The starting design was a nanobody (VHH) modelled against an ArsR family transcriptional regulator from Methylobacteriaceae, lying with its CDR2 and CDR3 loops across a target helix. All structures and outcomes described here were computed, and none was measured.

Target sequence: MISNEPQSIVAAIMAKHRALVVLRLLNDEEANGSINEAVLSDLLDTQALGCSRARLHACLRFLEQSALITTTLVGELVVAHVTREGNEVACGRVGAPGVQPFTPSCLY

Starting design: QVQLVESGGGLVQAGGSLRLSCAASGSTIRNSDVGWYRQAPGKQRELVAAIIFWGSLFYADSVKGRFTISRDNAKNTVYLQMNSLKPGDTAVYYCNLRDYVGQDVYEYWGQGTQVTVSS

The predicted pose of the binder on its target:
């Protein structure tokens, strides 16, 4: 059950990193700009950024509202599609509020 | 402050129908996940039906084909149409709303409405 309490400092920092990693994953050549939420969840787990479905939806909703991705529905699954601006943020050419900045020394 | 007010519960004979309503204030349901949970005595609360804000629907297997969740964005109200009711549907039904502010998730519950299905 998701709490109505404010996010911890840890959760807030993890949310910024999760947002960056989602954009970086979408930008991966194997993804060709699009990944469904089930695959995104599995990929985030490999980097210890796993979260509940509700928090992943919060991340995707936030990125869409920021025009960094668009979304479609395939059956019951949300599919994220990176935008041109999302690509710019993923590569570190521009920053975006709420997204951890990417630099060439970034571990992911 | 977000408030959820359920209505439409009651006593009904098996095979009958009820329509539950949940009027929301303090949040716009179009931008939220909304849904219905139920809890029978001695059991855990279970998800019955939901609409995520992108529009996708979910139904528990036990209610598929009998229950229909819908929303009226103009009235800021979510509904659960319950047809072909069975005694096993007897429970307190709760409206649930998940609101998103940035990447924060906030969850709200109504006080519940009793549904009792007699044989």
């Amino acid at each position: 059950m998701i709490s109505n309490e404010p996010q911890s400092i840890v959760a807030a920092i993890m949310a910024k990193h999760r947002a960056l990693v989602v954009l970086r994953l979408l930008n991966d050549e194997e993804a060709n700009g699009s990944i469904n939420e089930a695959v995104l969840s599995d990929l985030l787990d490999t980097q210890a950024l796993g979260c509940s479905r509700a928090r992943l939806h919060a991340c995707l909703r936030f990125l869409e509202q920021s025009a960094l991705i668009t979304t479609t529905l395939v059956g019951e699954l949300v599919v994220a599609h990176v935008t041109r601006e999302g690509n710019e943020v993923a590569c570190g050419r521009v920053g975006a509020p709420g997204v951890q900045p990417f630099t060439p020394s970034c571990l992911y | 402050q977000v408030q959820l007010v359920e209505s439409g519960g009651g006593l009904v004979q098996a095979g009958g129908s009820l329509r539950l309503s949940c009027a929301a204030s303090g949040s716009t349901i179009r931008n939220s996940d909304v849904g219905w949970y139920r809890q029978a005595p001695g059991k855990q609360r279970e998800l019955v039906a939901a609409i995520i804000f992108w529009g996708s629907l979910f139904y528990a297997d036990s209610v598929k084909g009998r229950f229909t969740i819908s929303r009226d964005n103009a009235k800021n109200t979510v509904y659960l149409q319950m047809n072909s009711l069975k005694p096993g549907d007897t429970a307190v039904y709760y409206c649930n709303l998940r609101d998103y502010v940035g990447q924060d998730v906030y969850e709200y519950w109504g006080q519940g409405t009793q549904v009792t299905v007699s044989s």

Numbering runs sequentially along each chain rather than by an antibody scheme, and substitutions always refer to the binder. In CDR2, Trp54 lay against target His57, Leu60, Arg61, Thr71, Leu73 and Val78, with hydrogen bonds to Glu64 and Thr71. In CDR3, Tyr100 and Gln103 met the same helix, while the end of the loop followed the target's N-terminal segment.

Step 1 combined Gln103→Phe and Tyr106→His. Gln103 had touched target Ala15, Cys59 and Phe62 and hydrogen-bonded to the Ala15 backbone, while Tyr106 rested on target Asn4. The substitutions greatly reduced predicted affinity. No reliable binding geometry emerged; a rigid ring may have been too bulky at position 103, although His106 could also have been responsible.

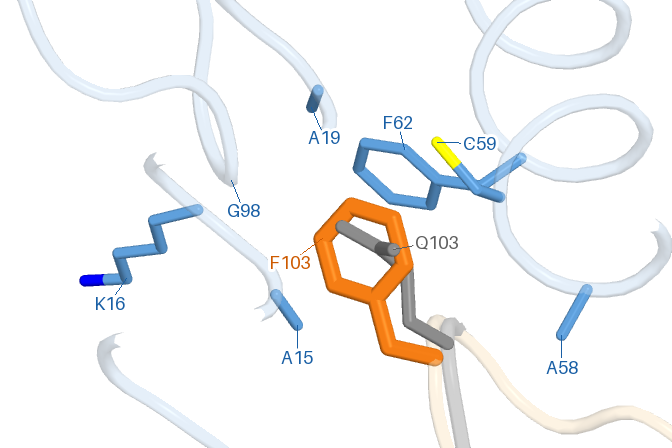
Gln103→Phe near target Ala15, Cys59 and Phe62, with the old side chain gray, the new one orange and target residues blue. These views use one predicted model apiece and draw its polar contacts as dashes; the discussion ignores those that don't recur across predictions.

Step 2 tested Ser56→Gly, at a contact with target Leu73, and Gln103→Leu, beside target Ala15, Cys59 and Phe62. Computed affinity appeared about the same as the starting design's, and the pair was not kept. Gly56 only grazed Leu73, whereas Leu103 retained those neighbours and added target Gly98. Nonpolar contact may have offset the lost hydrogen bond.

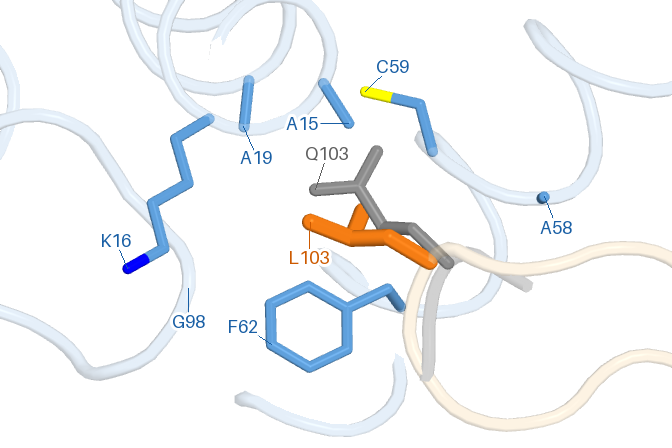
Gln103→Leu among target Ala15, Cys59, Phe62 and Gly98.

Step 3 introduced Arg98→Asp and Glu107→Gly. Arg98 had touched target Ala54, and Glu107 had hydrogen-bonded to target Asn4 and the Ile2 backbone. Following these changes, predicted binding fell sharply. The complex could not be modelled with confidence, perhaps because of the charge reversal or a loosened hold on the target's N-terminus.

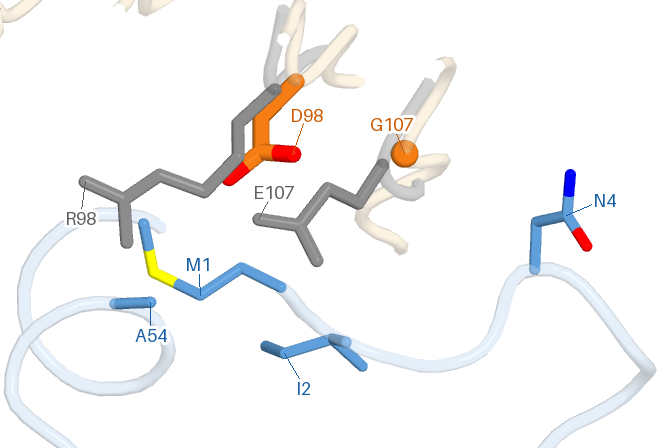
Arg98→Asp and Glu107→Gly with target Met1, Ile2, Asn4 and Ala54.

Step 4 paired Phe53→Val, at a contact with target Arg61, with Arg98→Lys, beside target Ala54. Modelled affinity was diminished relative to the starting design, and the placement was uncertain. Lysine preserved the charge, but valine could not offer the aromatic face that often suits arginine, a possible cause.

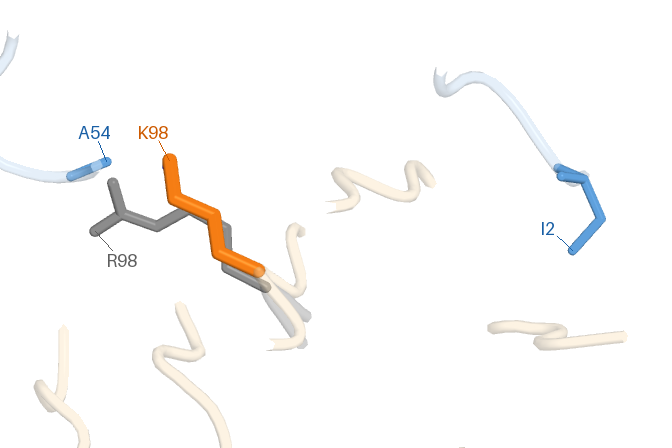
Arg98→Lys near target Ile2 and Ala54.

Step 5 combined Phe53→Val with Gln103→Ala, replacing the residues facing target Arg61 and the target's Ala15–Cys59–Phe62 patch, respectively. Predicted affinity went down steeply. No dependable arrangement was found, plausibly because both side chains had become too short for their sites.

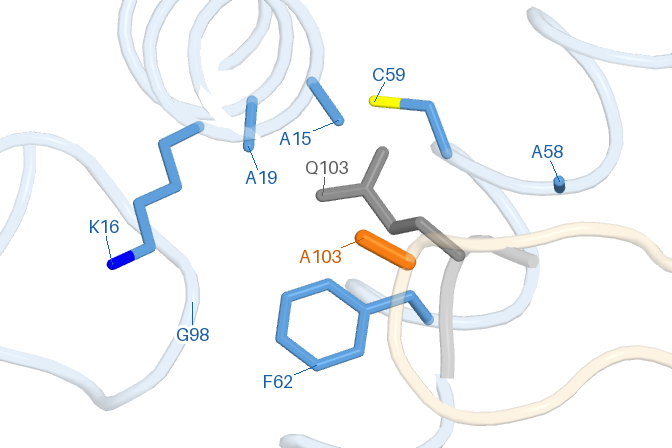
Gln103→Ala near target Ala15, Cys59 and Phe62.

Step 6 made Gly102→Pro, where glycine had skimmed target Ala58 and Phe62, and Gln103→Glu, at the hydrogen bond to target Ala15. In short, the predicted result was far worse. The binder had no well-defined position. Proline may have distorted the loop, and glutamate would have brought a charge to a largely nonpolar patch while being unable to donate the hydrogen bond.

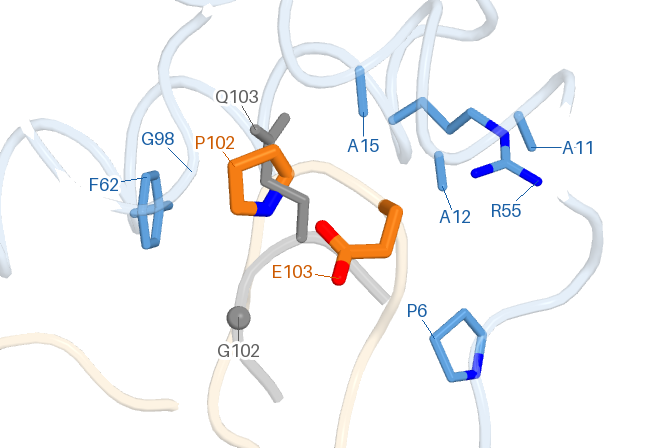
Gly102→Pro and Gln103→Glu near target Ala15, Arg55 and Phe62.

Step 7 joined Tyr100→Phe to Gln103→Leu. Tyr100 had lain against target Ala58 and Arg61, with a backbone hydrogen bond to the latter, and Gln103 against target Ala15, Cys59 and Phe62. The substitutions reduced predicted affinity. Phe100 nevertheless kept its contacts and added target His57, and Leu103 stayed in its patch without the hydrogen bond. Binder Asp33 and Ser56 also gained hydrogen bonds, so the contacts did not explain the decline.

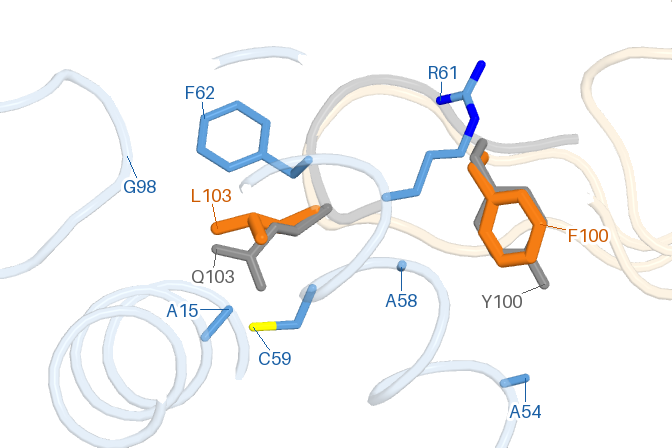
Tyr100→Phe and Gln103→Leu with target Ala15, Ala58, Arg61 and Phe62.

Step 8 tested Gly55→Leu and Leu57→Gly, at residues lightly touching target Leu73 and Glu76, respectively. Computed affinity appeared lower than the starting design's. The model gave no trustworthy placement, possibly because the CDR2 turn needed glycine's backbone freedom at position 55.

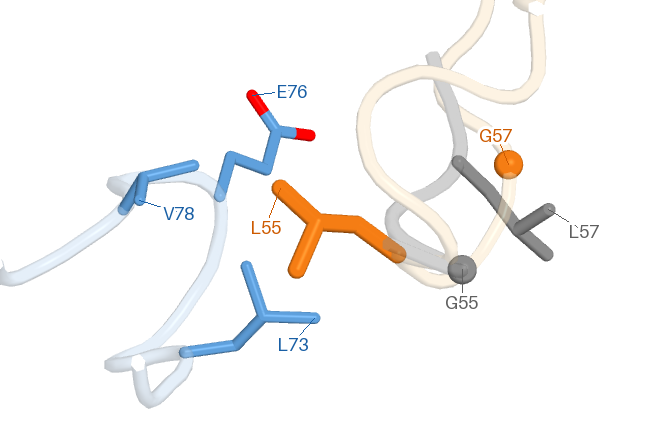
Gly55→Leu and Leu57→Gly near target Leu73, Glu76 and Val78, with the variant laid onto the earlier pose.

Step 9 introduced Ser56→Ala, against target Leu73, and Leu57→Thr, at the fringe of target Glu76. Following these changes, predicted binding was enhanced, and the variant became the best design so far. Both residues kept their partners, although hydrogen bonds from binder Trp54 to target Glu64 and from the Tyr100 backbone to target Arg61 disappeared. Alanine may have suited the nonpolar Leu73 better, but the contacts offered no clear explanation.

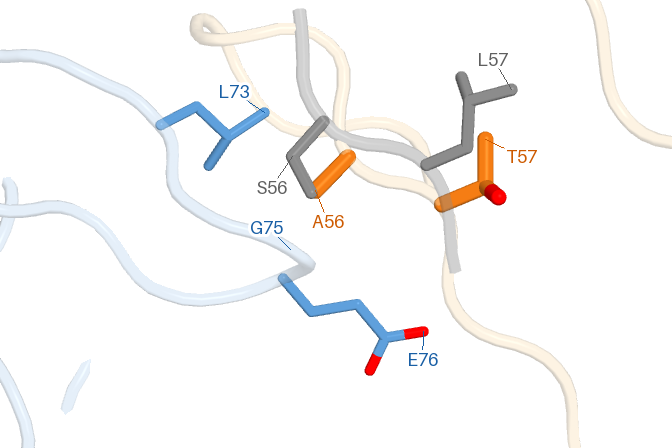
Ser56→Ala and Leu57→Thr beside target Leu73, Gly75 and Glu76.

Step 10 added Ile52→Val and Phe58→Asn to that design. Ile52 had contacted target His57, and Phe58 target Arg53 and Glu76. Modelled affinity was greatly diminished, with no convincing complex. Shortening Ile52 may have left a gap against His57, although its effect was not isolated.

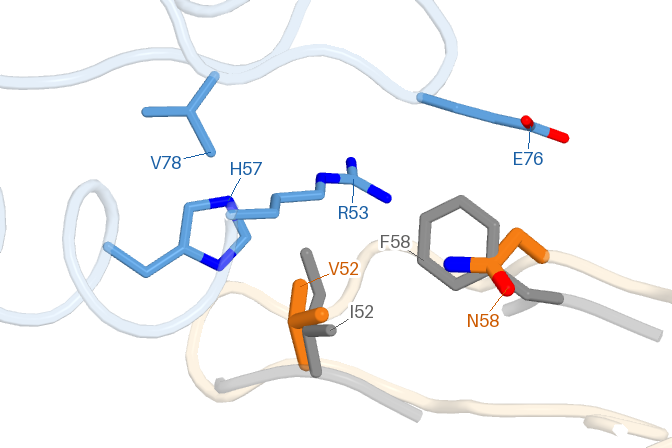
Ile52→Val and Phe58→Asn near target Arg53, His57 and Glu76.

Step 11 combined Ser32→Tyr in CDR1 with Arg98→Leu, at residues marginally touching target Arg61 and Ala54, respectively. Predicted affinity went down. Neither replacement made closer contact, and binder Gln103 gained a hydrogen bond to the target Gly98 backbone, leaving the loss unexplained by the contacts.

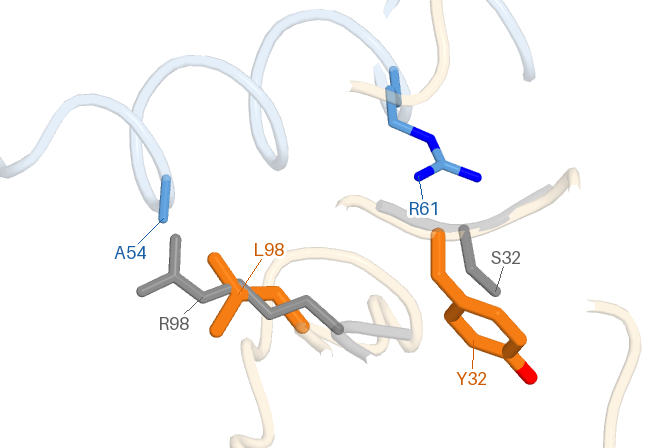
Ser32→Tyr and Arg98→Leu with target Ala54 and Arg61.

Step 12 paired Arg98→Asn, at the faint contact with target Ala54, with Tyr100→Phe, against target Ala58 and Arg61. In a word, the prediction was better, and both substitutions were carried forward. Asn98 settled against Ala54, and Phe100 spanned target Ala54, His57, Ala58 and Arg61. Side-chain hydrogen bonds formed from binder Asn31 to Arg61 and from Asp33 to His57, while Gln103 lost its hold on target Cys59 and its bond to Ala15. The smaller pair may have seated the helix more closely; given step 7, Phe100 probably depended on its context.

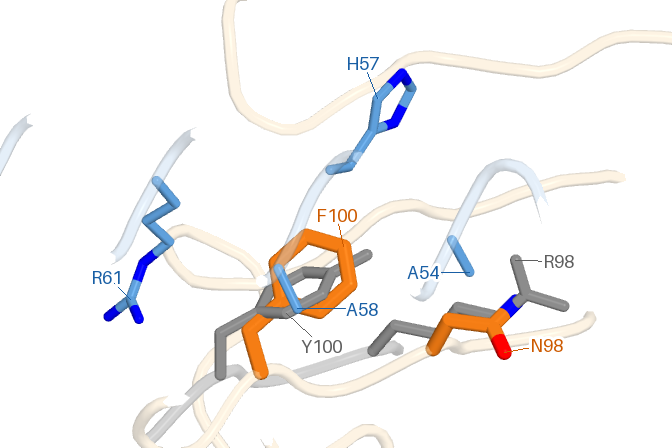
Arg98→Asn and Tyr100→Phe along target Ala54, His57, Ala58 and Arg61.

Step 13 tested Asn98→Trp, against target Ala54, and Phe100→Val, at the ring spanning target Ala54, His57, Ala58 and Arg61. The substitutions strongly reduced predicted affinity. Trp98 reached nothing beyond Ala54, Val100 kept only Ala58, and binder Asp33 lost close contact with His57. Valine was probably too small to cover the helix.

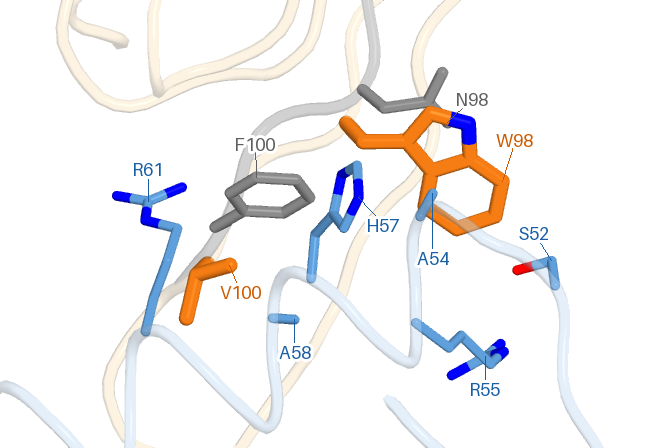
Asn98→Trp and Phe100→Val facing target Ala54, His57, Ala58 and Arg61.

Step 14 made Asp104→Thr and Tyr108→Arg, at contacts with target Gln7 and Ile2, respectively. Computed affinity appeared much the same as that of the best design so far, which was retained. Thr104 had no stable partner and Arg108 merely brushed target Asn4, suggesting that the original contacts contributed little.

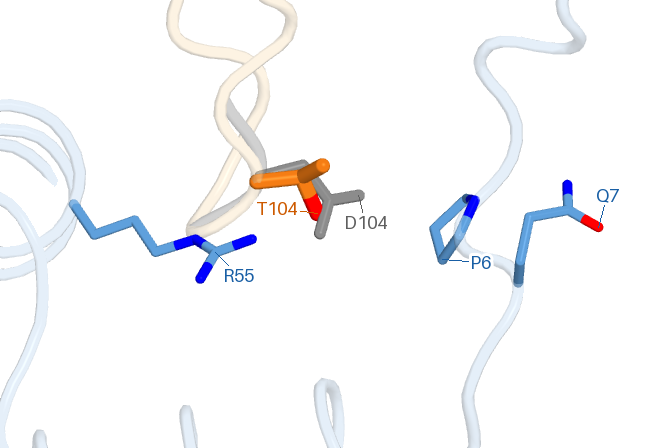
Asp104→Thr near target Pro6, Gln7 and Arg55.

Step 15 introduced Ile52→His, against target His57, and Asn98→Phe, against target Ala54. Following these changes, predicted binding was markedly reduced. Both residues kept their partners, but binder Asp33 and Phe100 lost close contact with His57, and Asn31 lost its side-chain bond to target Arg61. The new rings may have crowded the interface.

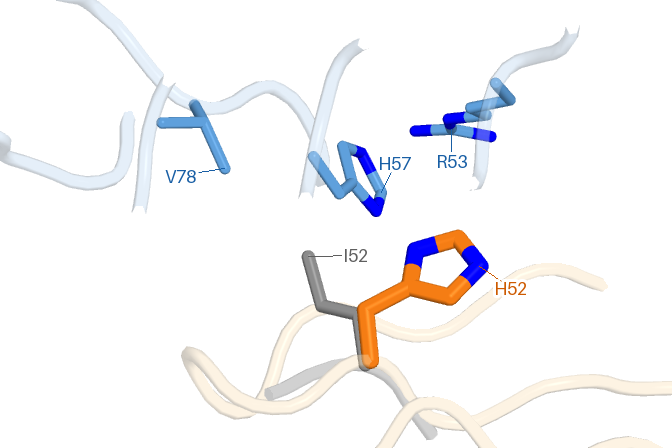
Ile52→His near target Arg53, His57 and Val78.

Step 16 combined Ile52→Leu, again at target His57, with Tyr106→Phe, at target Asn4. Modelled affinity was severely diminished, and no reliable complex was obtained. Both changes were conservative, so isoleucine's exact shape or the tyrosine hydroxyl may have mattered.

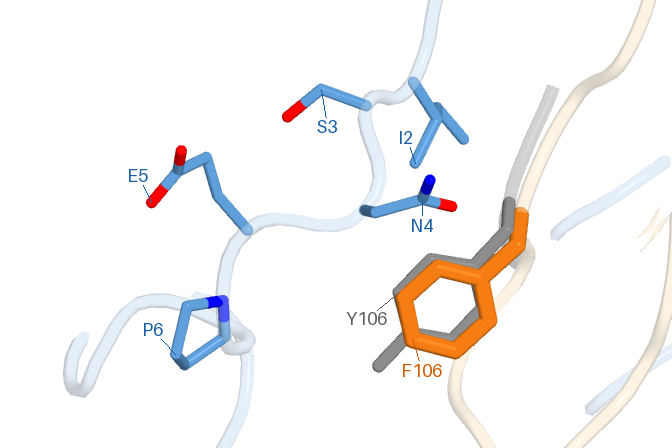
Tyr106→Phe beside target Ser3, Asn4 and Glu5.

Step 17 tested Phe58→Asn and Gln103→Leu. Phe58 now only grazed target Glu76, while Gln103 touched target Ala15 and Phe62 and hydrogen-bonded to target Arg55 and Gly98. Predicted affinity went up, and both substitutions were kept. Asn58 lay loosely by target Arg53 and Glu76, and Leu103 filled the patch of target Ala15, Cys59, Phe62 and Gly98. Renewed contact with Cys59 may have helped, though steps 2 and 7 showed that leucine did not guarantee a gain. The tolerance of Asn58 here also pointed toward Ile52→Val as the liability in step 10.

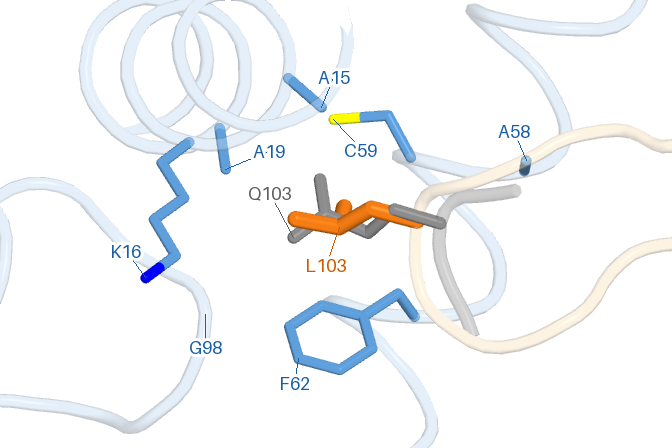
Gln103→Leu within reach of target Ala15, Cys59, Phe62 and Gly98.

Step 18 paired Asp33→Asn, at the hydrogen bond to target His57, with Gly102→Met, at the edge of target Ala58 and Phe62. Put briefly, the predicted outcome was far worse. The binder adopted a different pose, with Asn33 against Phe62 and Met102 against target Gln7. Losing the carboxylate or adding bulk at position 102 could have displaced it.

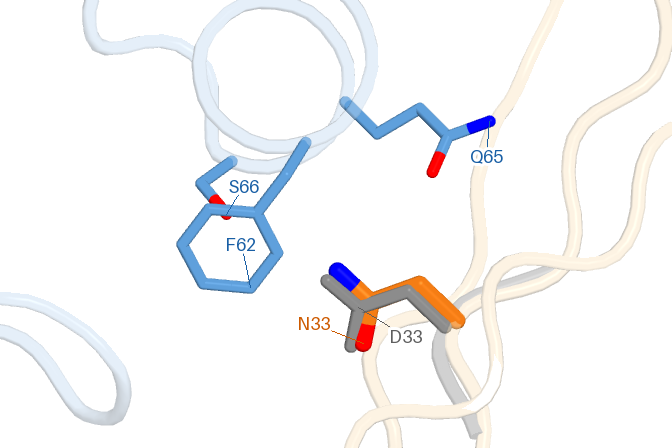
Asp33→Asn near target Phe62, Gln65 and Ser66, with the old binder laid onto the new pose.

The best design overall came from step 17 and carried Ser56→Ala, Leu57→Thr, Phe58→Asn, Arg98→Asn, Tyr100→Phe and Gln103→Leu. Its interface was modelled with confidence, and its predicted affinity was far higher than at the start.

Final design: QVQLVESGGGLVQAGGSLRLSCAASGSTIRNSDVGWYRQAPGKQRELVAAIIFWGATNYADSVKGRFTISRDNAKNTVYLQMNSLKPGDTAVYYCNLNDFVGLDVYEYWGQGTQVTVSS

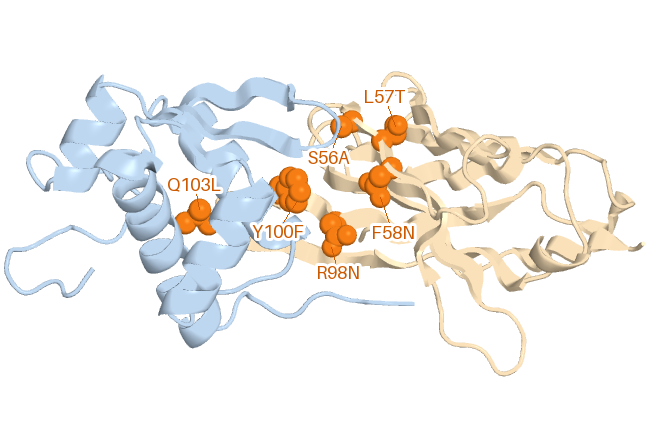
The final complex, with the target pale blue, the binder pale orange and side chains differing from the start as orange spheres.

The predictions favored close coverage of the target helix from Ala54 to Phe62, although every substitution was tested in a pair, so individual preferences remained inferences. On the binder, this meant isoleucine at 52 and aspartate at 33 against target His57, Phe53 and Asn31 against target Arg61, and compact Asn98 beside an aromatic ring at 100. Trp54, never varied, bridged the helix and the target's strands, with small Ala56 next to target Leu73. The target's Ala15–Cys59–Phe62 patch suited a medium-sized nonpolar residue at binder position 103, while 104 and 108 appeared tolerant. The predictions disfavored variants that replaced binder Ile52, Gly55 or Gly102, shrank the rings at 53 or 100, put bulky or acidic residues at 98, or placed phenylalanine, alanine or glutamate at 103. Variants altering Tyr106 or Glu107, along the target's N-terminus, also fared poorly.